Biochemist: The target is the heme ABC exporter ATP-binding protein CcmA from Nevskiaceae: MALLDLADISFGRGQRTLAEALSLSIAPGTVVHLTGPNGAGKTTLLEIAAGLRRPWQGQRQCHTSLHWLGHRNALAASLSPLQNLESWADLQVDITVSGRSALQALGVDRVRNRPCRDLSAGQKRRSALARLMMAQRPLWILDEPFDGLDQAGLADLADLFNAQTERAGAILVTSHQPLPARIKSQCVLPLQVAP

The starting antibody Fv is: VH: QVQLVQSGAEVRKPGASTKVSCKASGYTSNRYADHWVRQAPGQGLEWMGIIMDAVKFKTYAQKLQGRVTMTRDTSTSTVYMELSSLRSEDTAVYYCARVNAFINPDKELEDYWGQGTLVTVSS VL: QSVLTQPSSVSGTPGQRVTISCSGSSSDIGDAEVNWYQQLPGTAPKLLIYGNNKRPSGVPDRFSGSKSGTSASLAISGLQSEDEADYYCAASWNGVSLNVFGGGTKLTVL

In silico complex, binder last:
Amino acid sequence: MALLDLADISFGRGQRTLAEALSLSIAPGTVVHLTGPNGAGKTTLLEIAAGLRRPWQGQRQCHTSLHWLGHRNALAASLSPLQNLESWADLQVDITVSGRSALQALGVDRVRNRPCRDLSAGQKRRSALARLMMAQRPLWILDEPFDGLDQAGLADLADLFNAQTERAGAILVTSHQPLPARIKSQCVLPLQVAP
Amino acid sequence: QVQLVQSGAEVRKPGASTKVSCKASGYTSNRYADHWVRQAPGQGLEWMGIIMDAVKFKTYAQKLQGRVTMTRDTSTSTVYMELSSLRSEDTAVYYCARVNAFINPDKELEDYWGQGTLVTVSS
Amino acid sequence: QSVLTQPSSVSGTPGQRVTISCSGSSSDIGDAEVNWYQQLPGTAPKLLIYGNNKRPSGVPDRFSGSKSGTSASLAISGLQSEDEADYYCAASWNGVSLNVFGGGTKLTVL
Repeated sequence: MALLDLADISFGRGQRTLAEALSLSIAPGTVVHLTGPNGAGKTTLLEIAAGLRRPWQGQRQCHTSLHWLGHRNALAASLSPLQNLESWADLQVDITVSGRSALQALGVDRVRNRPCRDLSAGQKRRSALARLMMAQRPLWILDEPFDGLDQAGLADLADLFNAQTERAGAILVTSHQPLPARIKSQCVLPLQVAP
Repeated sequence: QVQLVQSGAEVRKPGASTKVSCKASGYTSNRYADHWVRQAPGQGLEWMGIIMDAVKFKTYAQKLQGRVTMTRDTSTSTVYMELSSLRSEDTAVYYCARVNAFINPDKELEDYWGQGTLVTVSS
Repeated sequence: QSVLTQPSSVSGTPGQRVTISCSGSSSDIGDAEVNWYQQLPGTAPKLLIYGNNKRPSGVPDRFSGSKSGTSASLAISGLQSEDEADYYCAASWNGVSLNVFGGGTKLTVL
């Protein structure tokens, strides 16, 4: 049973058409790596899949809760990682893991109380990714989640991906690099740039 | 070993449609992506589109959008490419190609091609 | 129209080393890997190189590939008469090719 169905969608930016008659069905246990050159519409497709942007035509049906992580970390720069995660958690109904436990699992507990403006790009990205652990949602839609991570961070996120698929969750993800090879059962889904 | 066997050569008039088939033998998985690529006489390869059954995904080359449709019949392991509103410049050999859509770090890339189907568009 | 540029032809004599270039814009090839295909006369293309420099089983090690920035190269050492064919580069992501084929290079073995 699909977690997300996109049926015959079209979309673009301004007057430029990026996709027509595009269909996509995301099944449990799948990592779908959306690939293609810059400007192919990868971010736009993720935003449509997440329900943050309406397609010009076609339909989206999402049958589950989801996590969205866009290009930005969505962290208030004056607040600490822990403050950011707790403020976010207060707005959610499905929290099962504390922000501190999630930060510890992602190796950023020692900076949990520092303002985010003082953190490295990798520490900020790990802090944003902690939300994935705090609520169990069957679908993850992630825009460049590996960006800014060192090798240890890449391995940690790859392990989160495998844990998600092992529990029959799914991930729709962009990355300008190949995903870490340790991610099991990744499906490459190429988008094209119009000639 | 997977073999891709395509339907036979066709002659069509301008404005008609053609539907080329590509049947996989020796295969039982939906973990492949199927491409269609065409080659006009004396010319290079032109990608037409992709279909991936496991995620129900398809997309087409933008210059062919609105004229091309790709479908899959899983019961017969056959992929179809239909091109409508044919023009003389659509005269080409049409190839189906198959690549593993799911990355397995323990296996090399699997890449298979059909024998090609000549479609001639003439009045 | 091809967005990857290849020379239209190259030639060599048996035993020589030849190279075939493939270049494109940053948006067409910059983040991509490059596949190379061989097309013998009257046959379908066959994969020679994927992931810039990886050979599938059955491809002789005299075929090699490389990529630097927006340029890629196929090298054929120890040239043989059966290498006479058309050669295409293509942009790929983990071996999955897209609509970005080079225009093709005809290799003539003298």

Structural biologist: Every structure and outcome here is computed, and none rests on binding measurements.

Biochemist: Numbering each chain sequentially, with target residues unprefixed, what do H:K56→R and H:F102→Y do together?

Structural biologist: H:K56 in CDR-H2 touches S25, and H:F102 in CDR-H3 touches S185 and C187. The mutant is strongly disfavored by the calculation. Arginine keeps S25 and tyrosine adds Q186, so the contacts don't explain the drop.

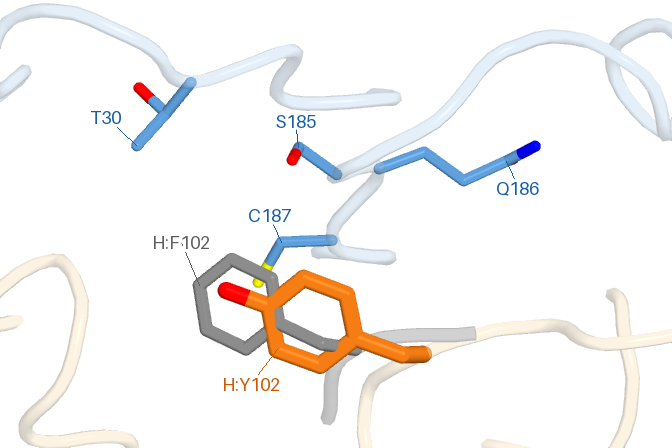
H:F102→Y, with the old side chain gray, the new one orange, and target residues T30, S185, Q186 and C187 blue. In every panel, a dashed line is a polar contact in that particular model; the text follows the consensus of the predictions, so the two can differ.

Biochemist: What about L:W93→M in CDR-L3?

Structural biologist: The tryptophan lies against T35 and G36. This mutant comes out ahead in the prediction and becomes the parent. Methionine reaches H33, T35, Q177, P178 and V188, probably because a flexible chain fits more easily between these strand and loop residues.

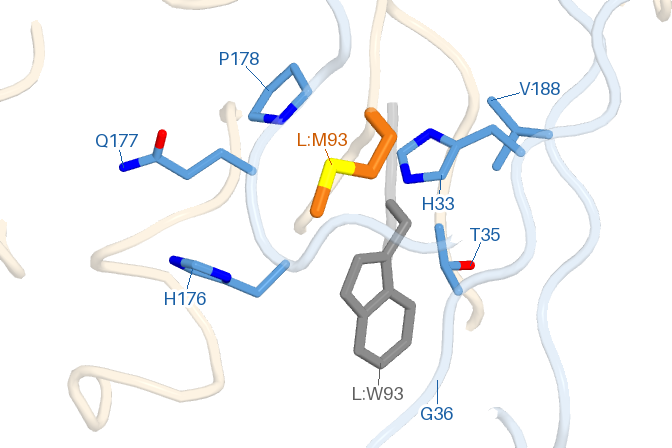
L:W93→M among target residues H33, T35, G36, Q177, P178 and V188.

Biochemist: And H:F102→W with the reversal L:M93→W?

Structural biologist: In this parent, H:F102 touches T30 and C187, while L:M93 has the contacts just described. The pair is expected to be a weaker binder. H:W102 meets Q186 and C187, and L:W93 sits on T35, G36 and P37. Losing its reach to P178 and V188 may contribute.

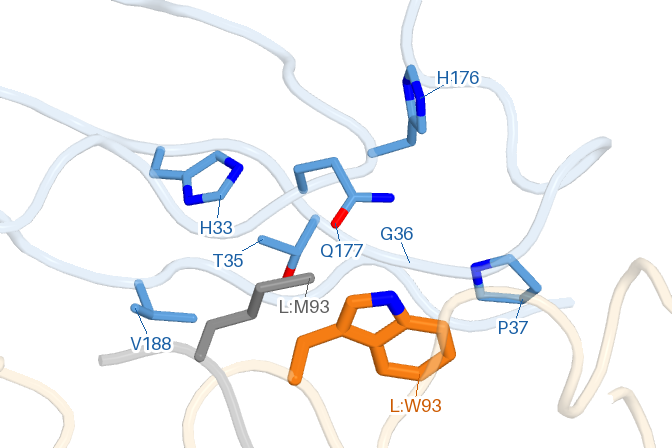
L:M93→W near target residues T35, G36, P37 and V188.

Biochemist: What does H:F102→W do alone?

Structural biologist: It replaces the ring against T30 and C187, and the mutant falls far behind in the prediction. Tryptophan keeps both and hydrogen-bonds to S185, but H:M52 loses C187, H:T59 loses Q192 and H:Q62 loses A194. In this loop, the larger ring may shift the heavy chain's seating.

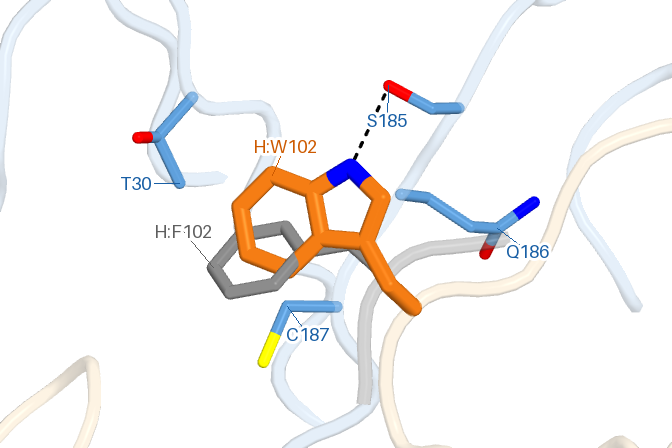
H:F102→W beside target residues T30, S185, Q186 and C187.

Biochemist: Suppose H:M52→N accompanies L:M93→W?

Structural biologist: H:M52 in CDR-H2 rests on C187 and L189, and L:M93 bridges T35, P178, V188 and their neighbors. The prediction is essentially unchanged, so the parent stays. Asparagine only grazes C187 and L189. This time tryptophan retains T35, P178 and V188, which may be why it is tolerated.

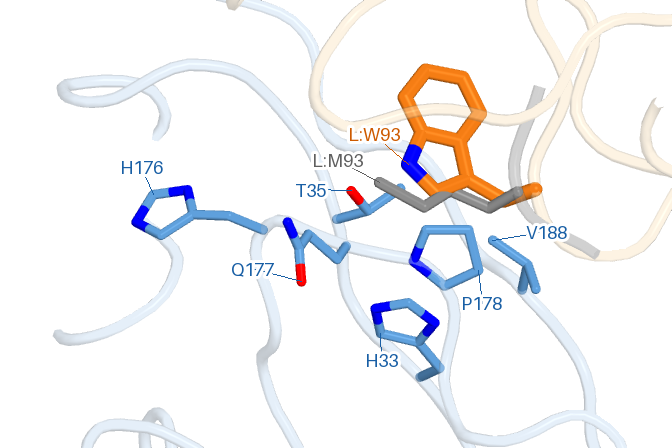
L:M93→W with target residues H33, T35, P178 and V188.

Biochemist: How about H:I103→P with L:E33→L?

Structural biologist: H:I103 in CDR-H3 makes backbone hydrogen bonds with S185 and Q186, and L:E33 in CDR-L1 touches P178. The mutant is much less likely to bind, by the model, and has no reliable placement on the target. Proline lacks an amide hydrogen and could break the backbone pairing, though either mutation may be responsible.

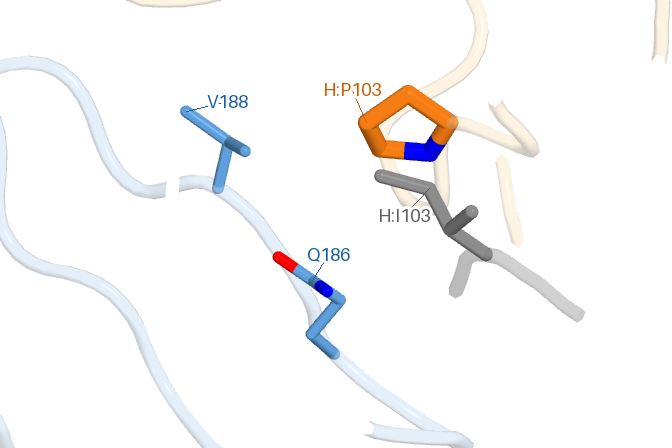
H:I103→P beside target residues Q186 and V188.

Biochemist: What happens with H:R31→L and H:F102→Y?

Structural biologist: H:R31 in CDR-H1 has no consistent partner, while H:F102 touches T30 and C187. The calculation heavily disfavors the pair and settles on no clear complex. Tyrosine's hydroxyl may be hard to accommodate, but its effect isn't isolated.

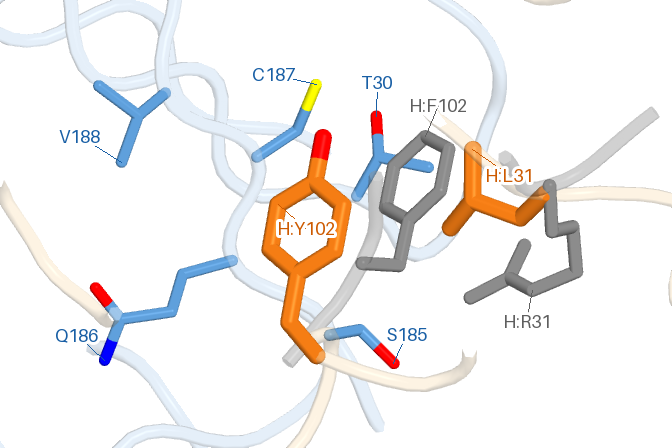
H:F102→Y and H:R31→L, overlaid on the parent's pose, with target residues T30, S185 and C187.

Biochemist: And H:A101→P in CDR-H3?

Structural biologist: The alanine only brushes Q186, C187 and V188. This mutant comes out behind in the prediction. Proline contacts C187 and forms a backbone hydrogen bond with V188, but H:F102 loses T30, H:M52 loses C187 and H:V55 loses L189. Stiffening the loop may displace its neighbors.

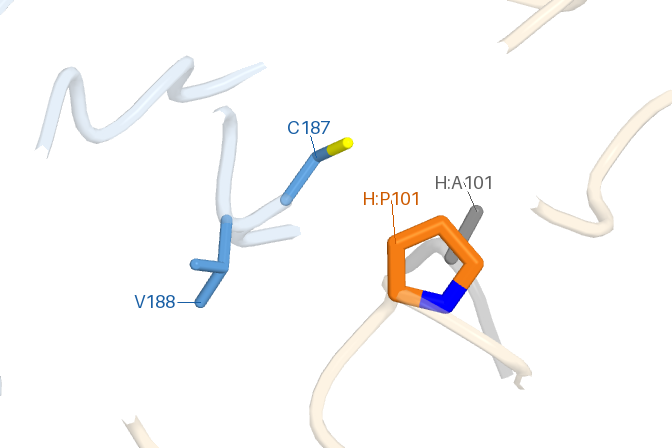
H:A101→P next to target residues C187 and V188.

Biochemist: What about H:T59→I with H:F102→Y?

Structural biologist: H:T59 in CDR-H2 touches Q192, and H:F102 sits against T30 and C187. A far weaker binder is expected, with no dependable pose to inspect. Every mutant carrying this tyrosine fares badly, which casts suspicion on it, although it always has a companion mutation.

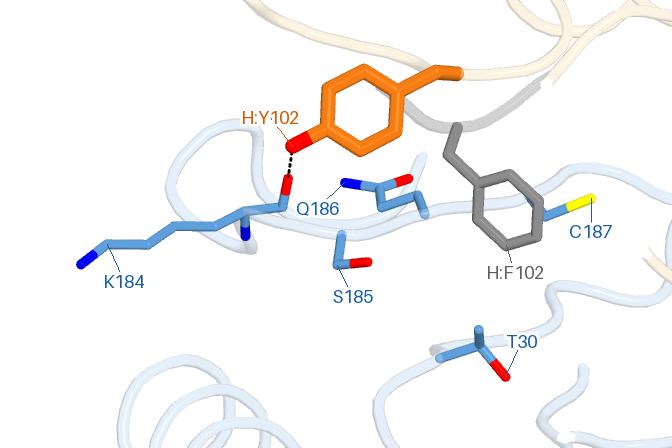
H:F102→Y near target residues T30, K184, S185 and C187.

Biochemist: What if H:A101→P and H:F102→W are combined?

Structural biologist: Again, alanine skims Q186 through V188, and phenylalanine touches T30 and C187. The combination is favored by the calculation and becomes the parent, although each mutation alone is disfavored. Proline touches C187 and bonds to the V188 backbone, while tryptophan covers T30, S185, Q186 and C187. Plausibly, the stiffer loop positions the larger ring, which in turn reaches T30 where phenylalanine could not.

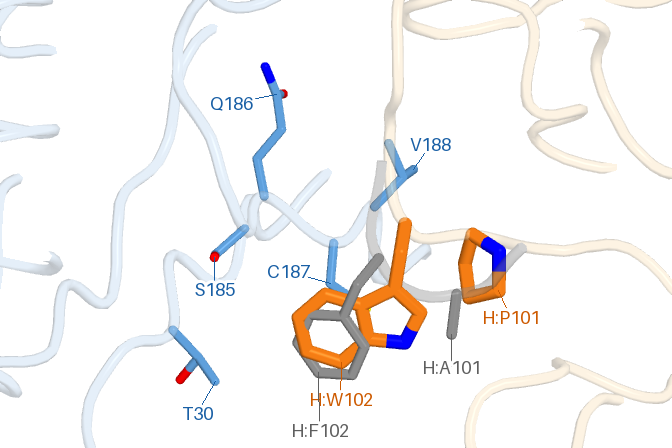
H:A101→P and H:F102→W with target residues T30 and S185 through V188.

Biochemist: How does L:M93→H fare?

Structural biologist: Methionine now touches H33, T35, H176, Q177, P178 and V188. By the model, the mutant is less likely to bind. Histidine keeps T35 and P178 and hydrogen-bonds to the H176 backbone, but that apparently doesn't repay the lost packing.

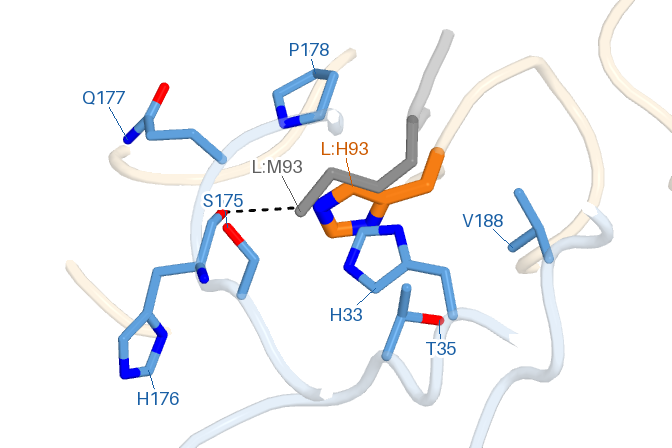
L:M93→H among target residues T35, H176, P178 and V188.

Biochemist: And H:I103→V with L:S27→V?

Structural biologist: H:I103 pairs with the Q186 backbone and leans on Q186 and V188; L:S27 in CDR-L1 grazes P37 and N38. The prediction comes out about level, and the parent is retained. H:V103 loses V188 but keeps Q186 and the backbone bond, which may matter more. L:V27 remains peripheral.

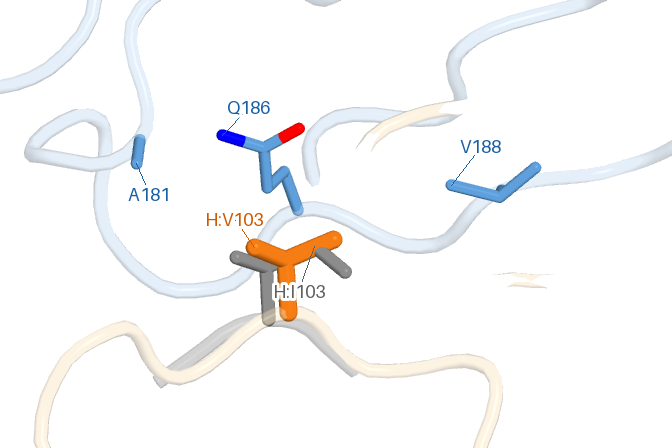
H:I103→V beside target residues A181, Q186 and V188.

Biochemist: What about L:M93→D with L:L98→Q?

Structural biologist: L:M93 fills the patch around T35, P178 and V188, while L:L98, also in CDR-L3, lightly brushes T35, V188, P190 and Q192. The prediction puts this mutant far behind. Aspartate keeps only T35, glutamine stays marginal, and L:N94 loses its hydrogen bonds to L179 and Q186. A short, charged side chain probably suits this partly nonpolar patch poorly, though glutamine may share the blame.

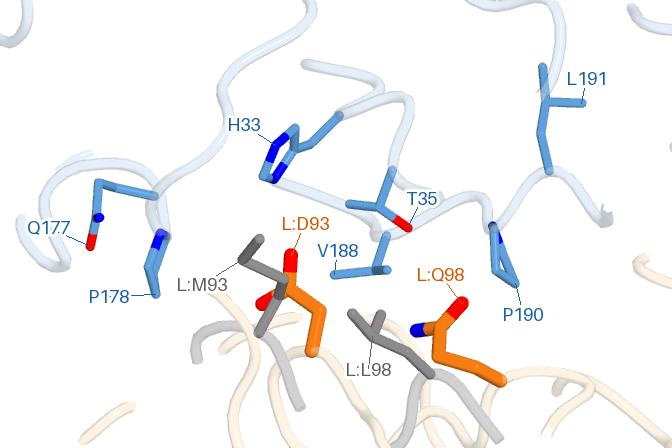
L:M93→D and L:L98→Q with target residues T35, P178, V188 and P190.

Biochemist: What does H:F57→P do in CDR-H2?

Structural biologist: The phenylalanine nestles against L22, L24 and L189. The mutant is expected to be a much weaker binder, and no trustworthy complex emerges. Proline probably gives up hydrophobic contact and may distort the backbone near H:V55, which pairs with S25.

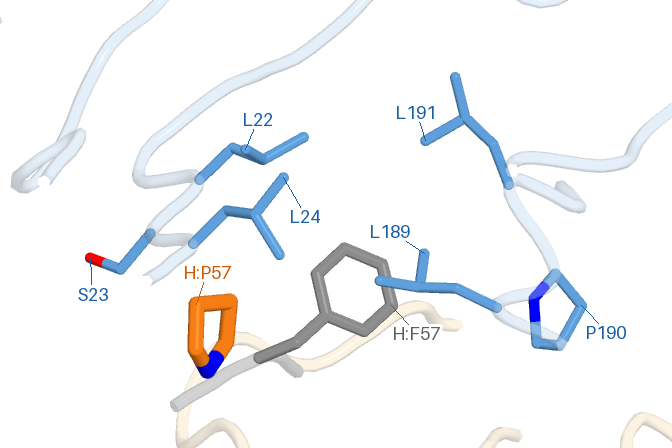
H:F57→P, overlaid on the parent's pose, near target residues L22, L24 and L189.

Biochemist: And H:F57→L?

Structural biologist: Starting from the same ring against three leucines, the calculation shows no real preference, so the parent stands. Leucine keeps L22 and L189, suggesting that hydrophobic bulk matters more here than aromaticity.

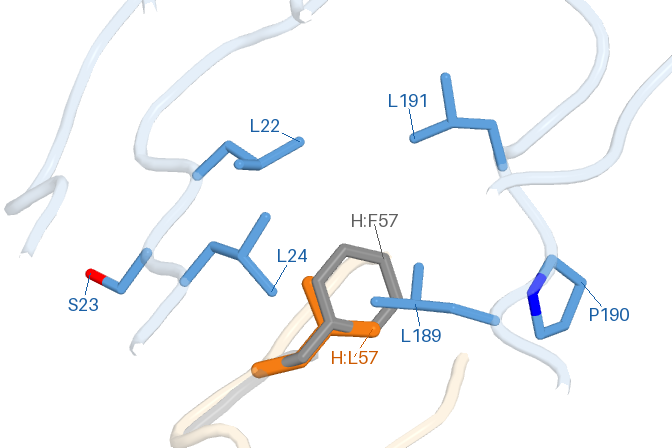
H:F57→L beside target residues L22, L24 and L189.

Biochemist: How about H:K56→Q?

Structural biologist: The lysine touches S25. The mutant is about as likely to bind as the parent, by the model, and isn't carried forward. Glutamine makes the same contact, so the positive charge seems dispensable.

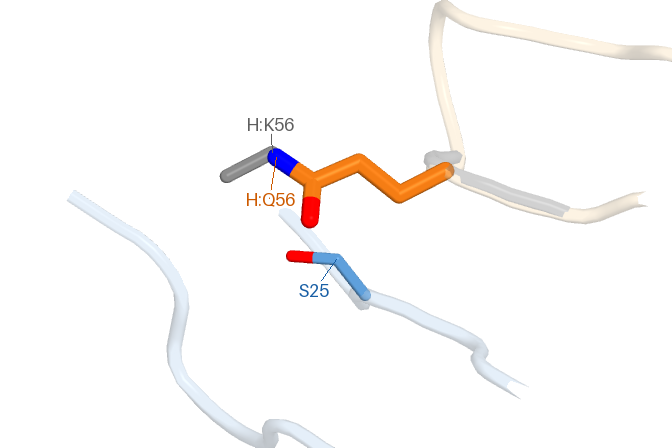
H:K56→Q next to target residue S25.

Biochemist: Which design is best overall?

Structural biologist: The one carrying L:W93→M, H:A101→P and H:F102→W, which has a confidently modelled interface and comes out far ahead of the start in the prediction: VH: QVQLVQSGAEVRKPGASTKVSCKASGYTSNRYADHWVRQAPGQGLEWMGIIMDAVKFKTYAQKLQGRVTMTRDTSTSTVYMELSSLRSEDTAVYYCARVNPWINPDKELEDYWGQGTLVTVSS VL: QSVLTQPSSVSGTPGQRVTISCSGSSSDIGDAEVNWYQQLPGTAPKLLIYGNNKRPSGVPDRFSGSKSGTSASLAISGLQSEDEADYYCAASMNGVSLNVFGGGTKLTVL

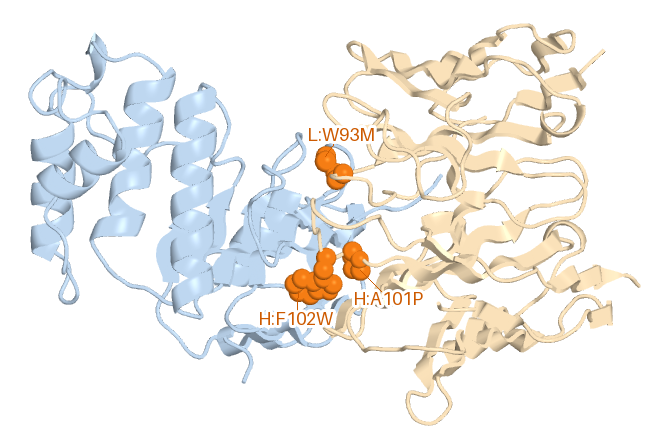
The final complex, with the target pale blue, the binder pale orange, and side chains that differ from the start as orange spheres.

Biochemist: So what does this target want from a binder?

Structural biologist: The predictions favor backbone pairing supported by hydrophobic packing. H:P101 and H:I103 bond to the backbones of V188 and Q186, and H:V55 to that of S25. Tryptophan at H:102 covers T30 and S185 through C187, but is favored only together with proline at H:101. At L:93 the model prefers flexible methionine, reaching T35, P178 and V188, with L:N94 hydrogen-bonding alongside. H:57 suits phenylalanine or leucine against the target's leucines, while H:56 tolerates glutamine and H:103 appears to tolerate valine.

The predictions argue against proline at H:57, histidine at L:93, and either half of the proline and tryptophan pair alone. Tyrosine at H:102, proline at H:103 and aspartate at L:93 also look worth avoiding, though that evidence comes only from double mutants.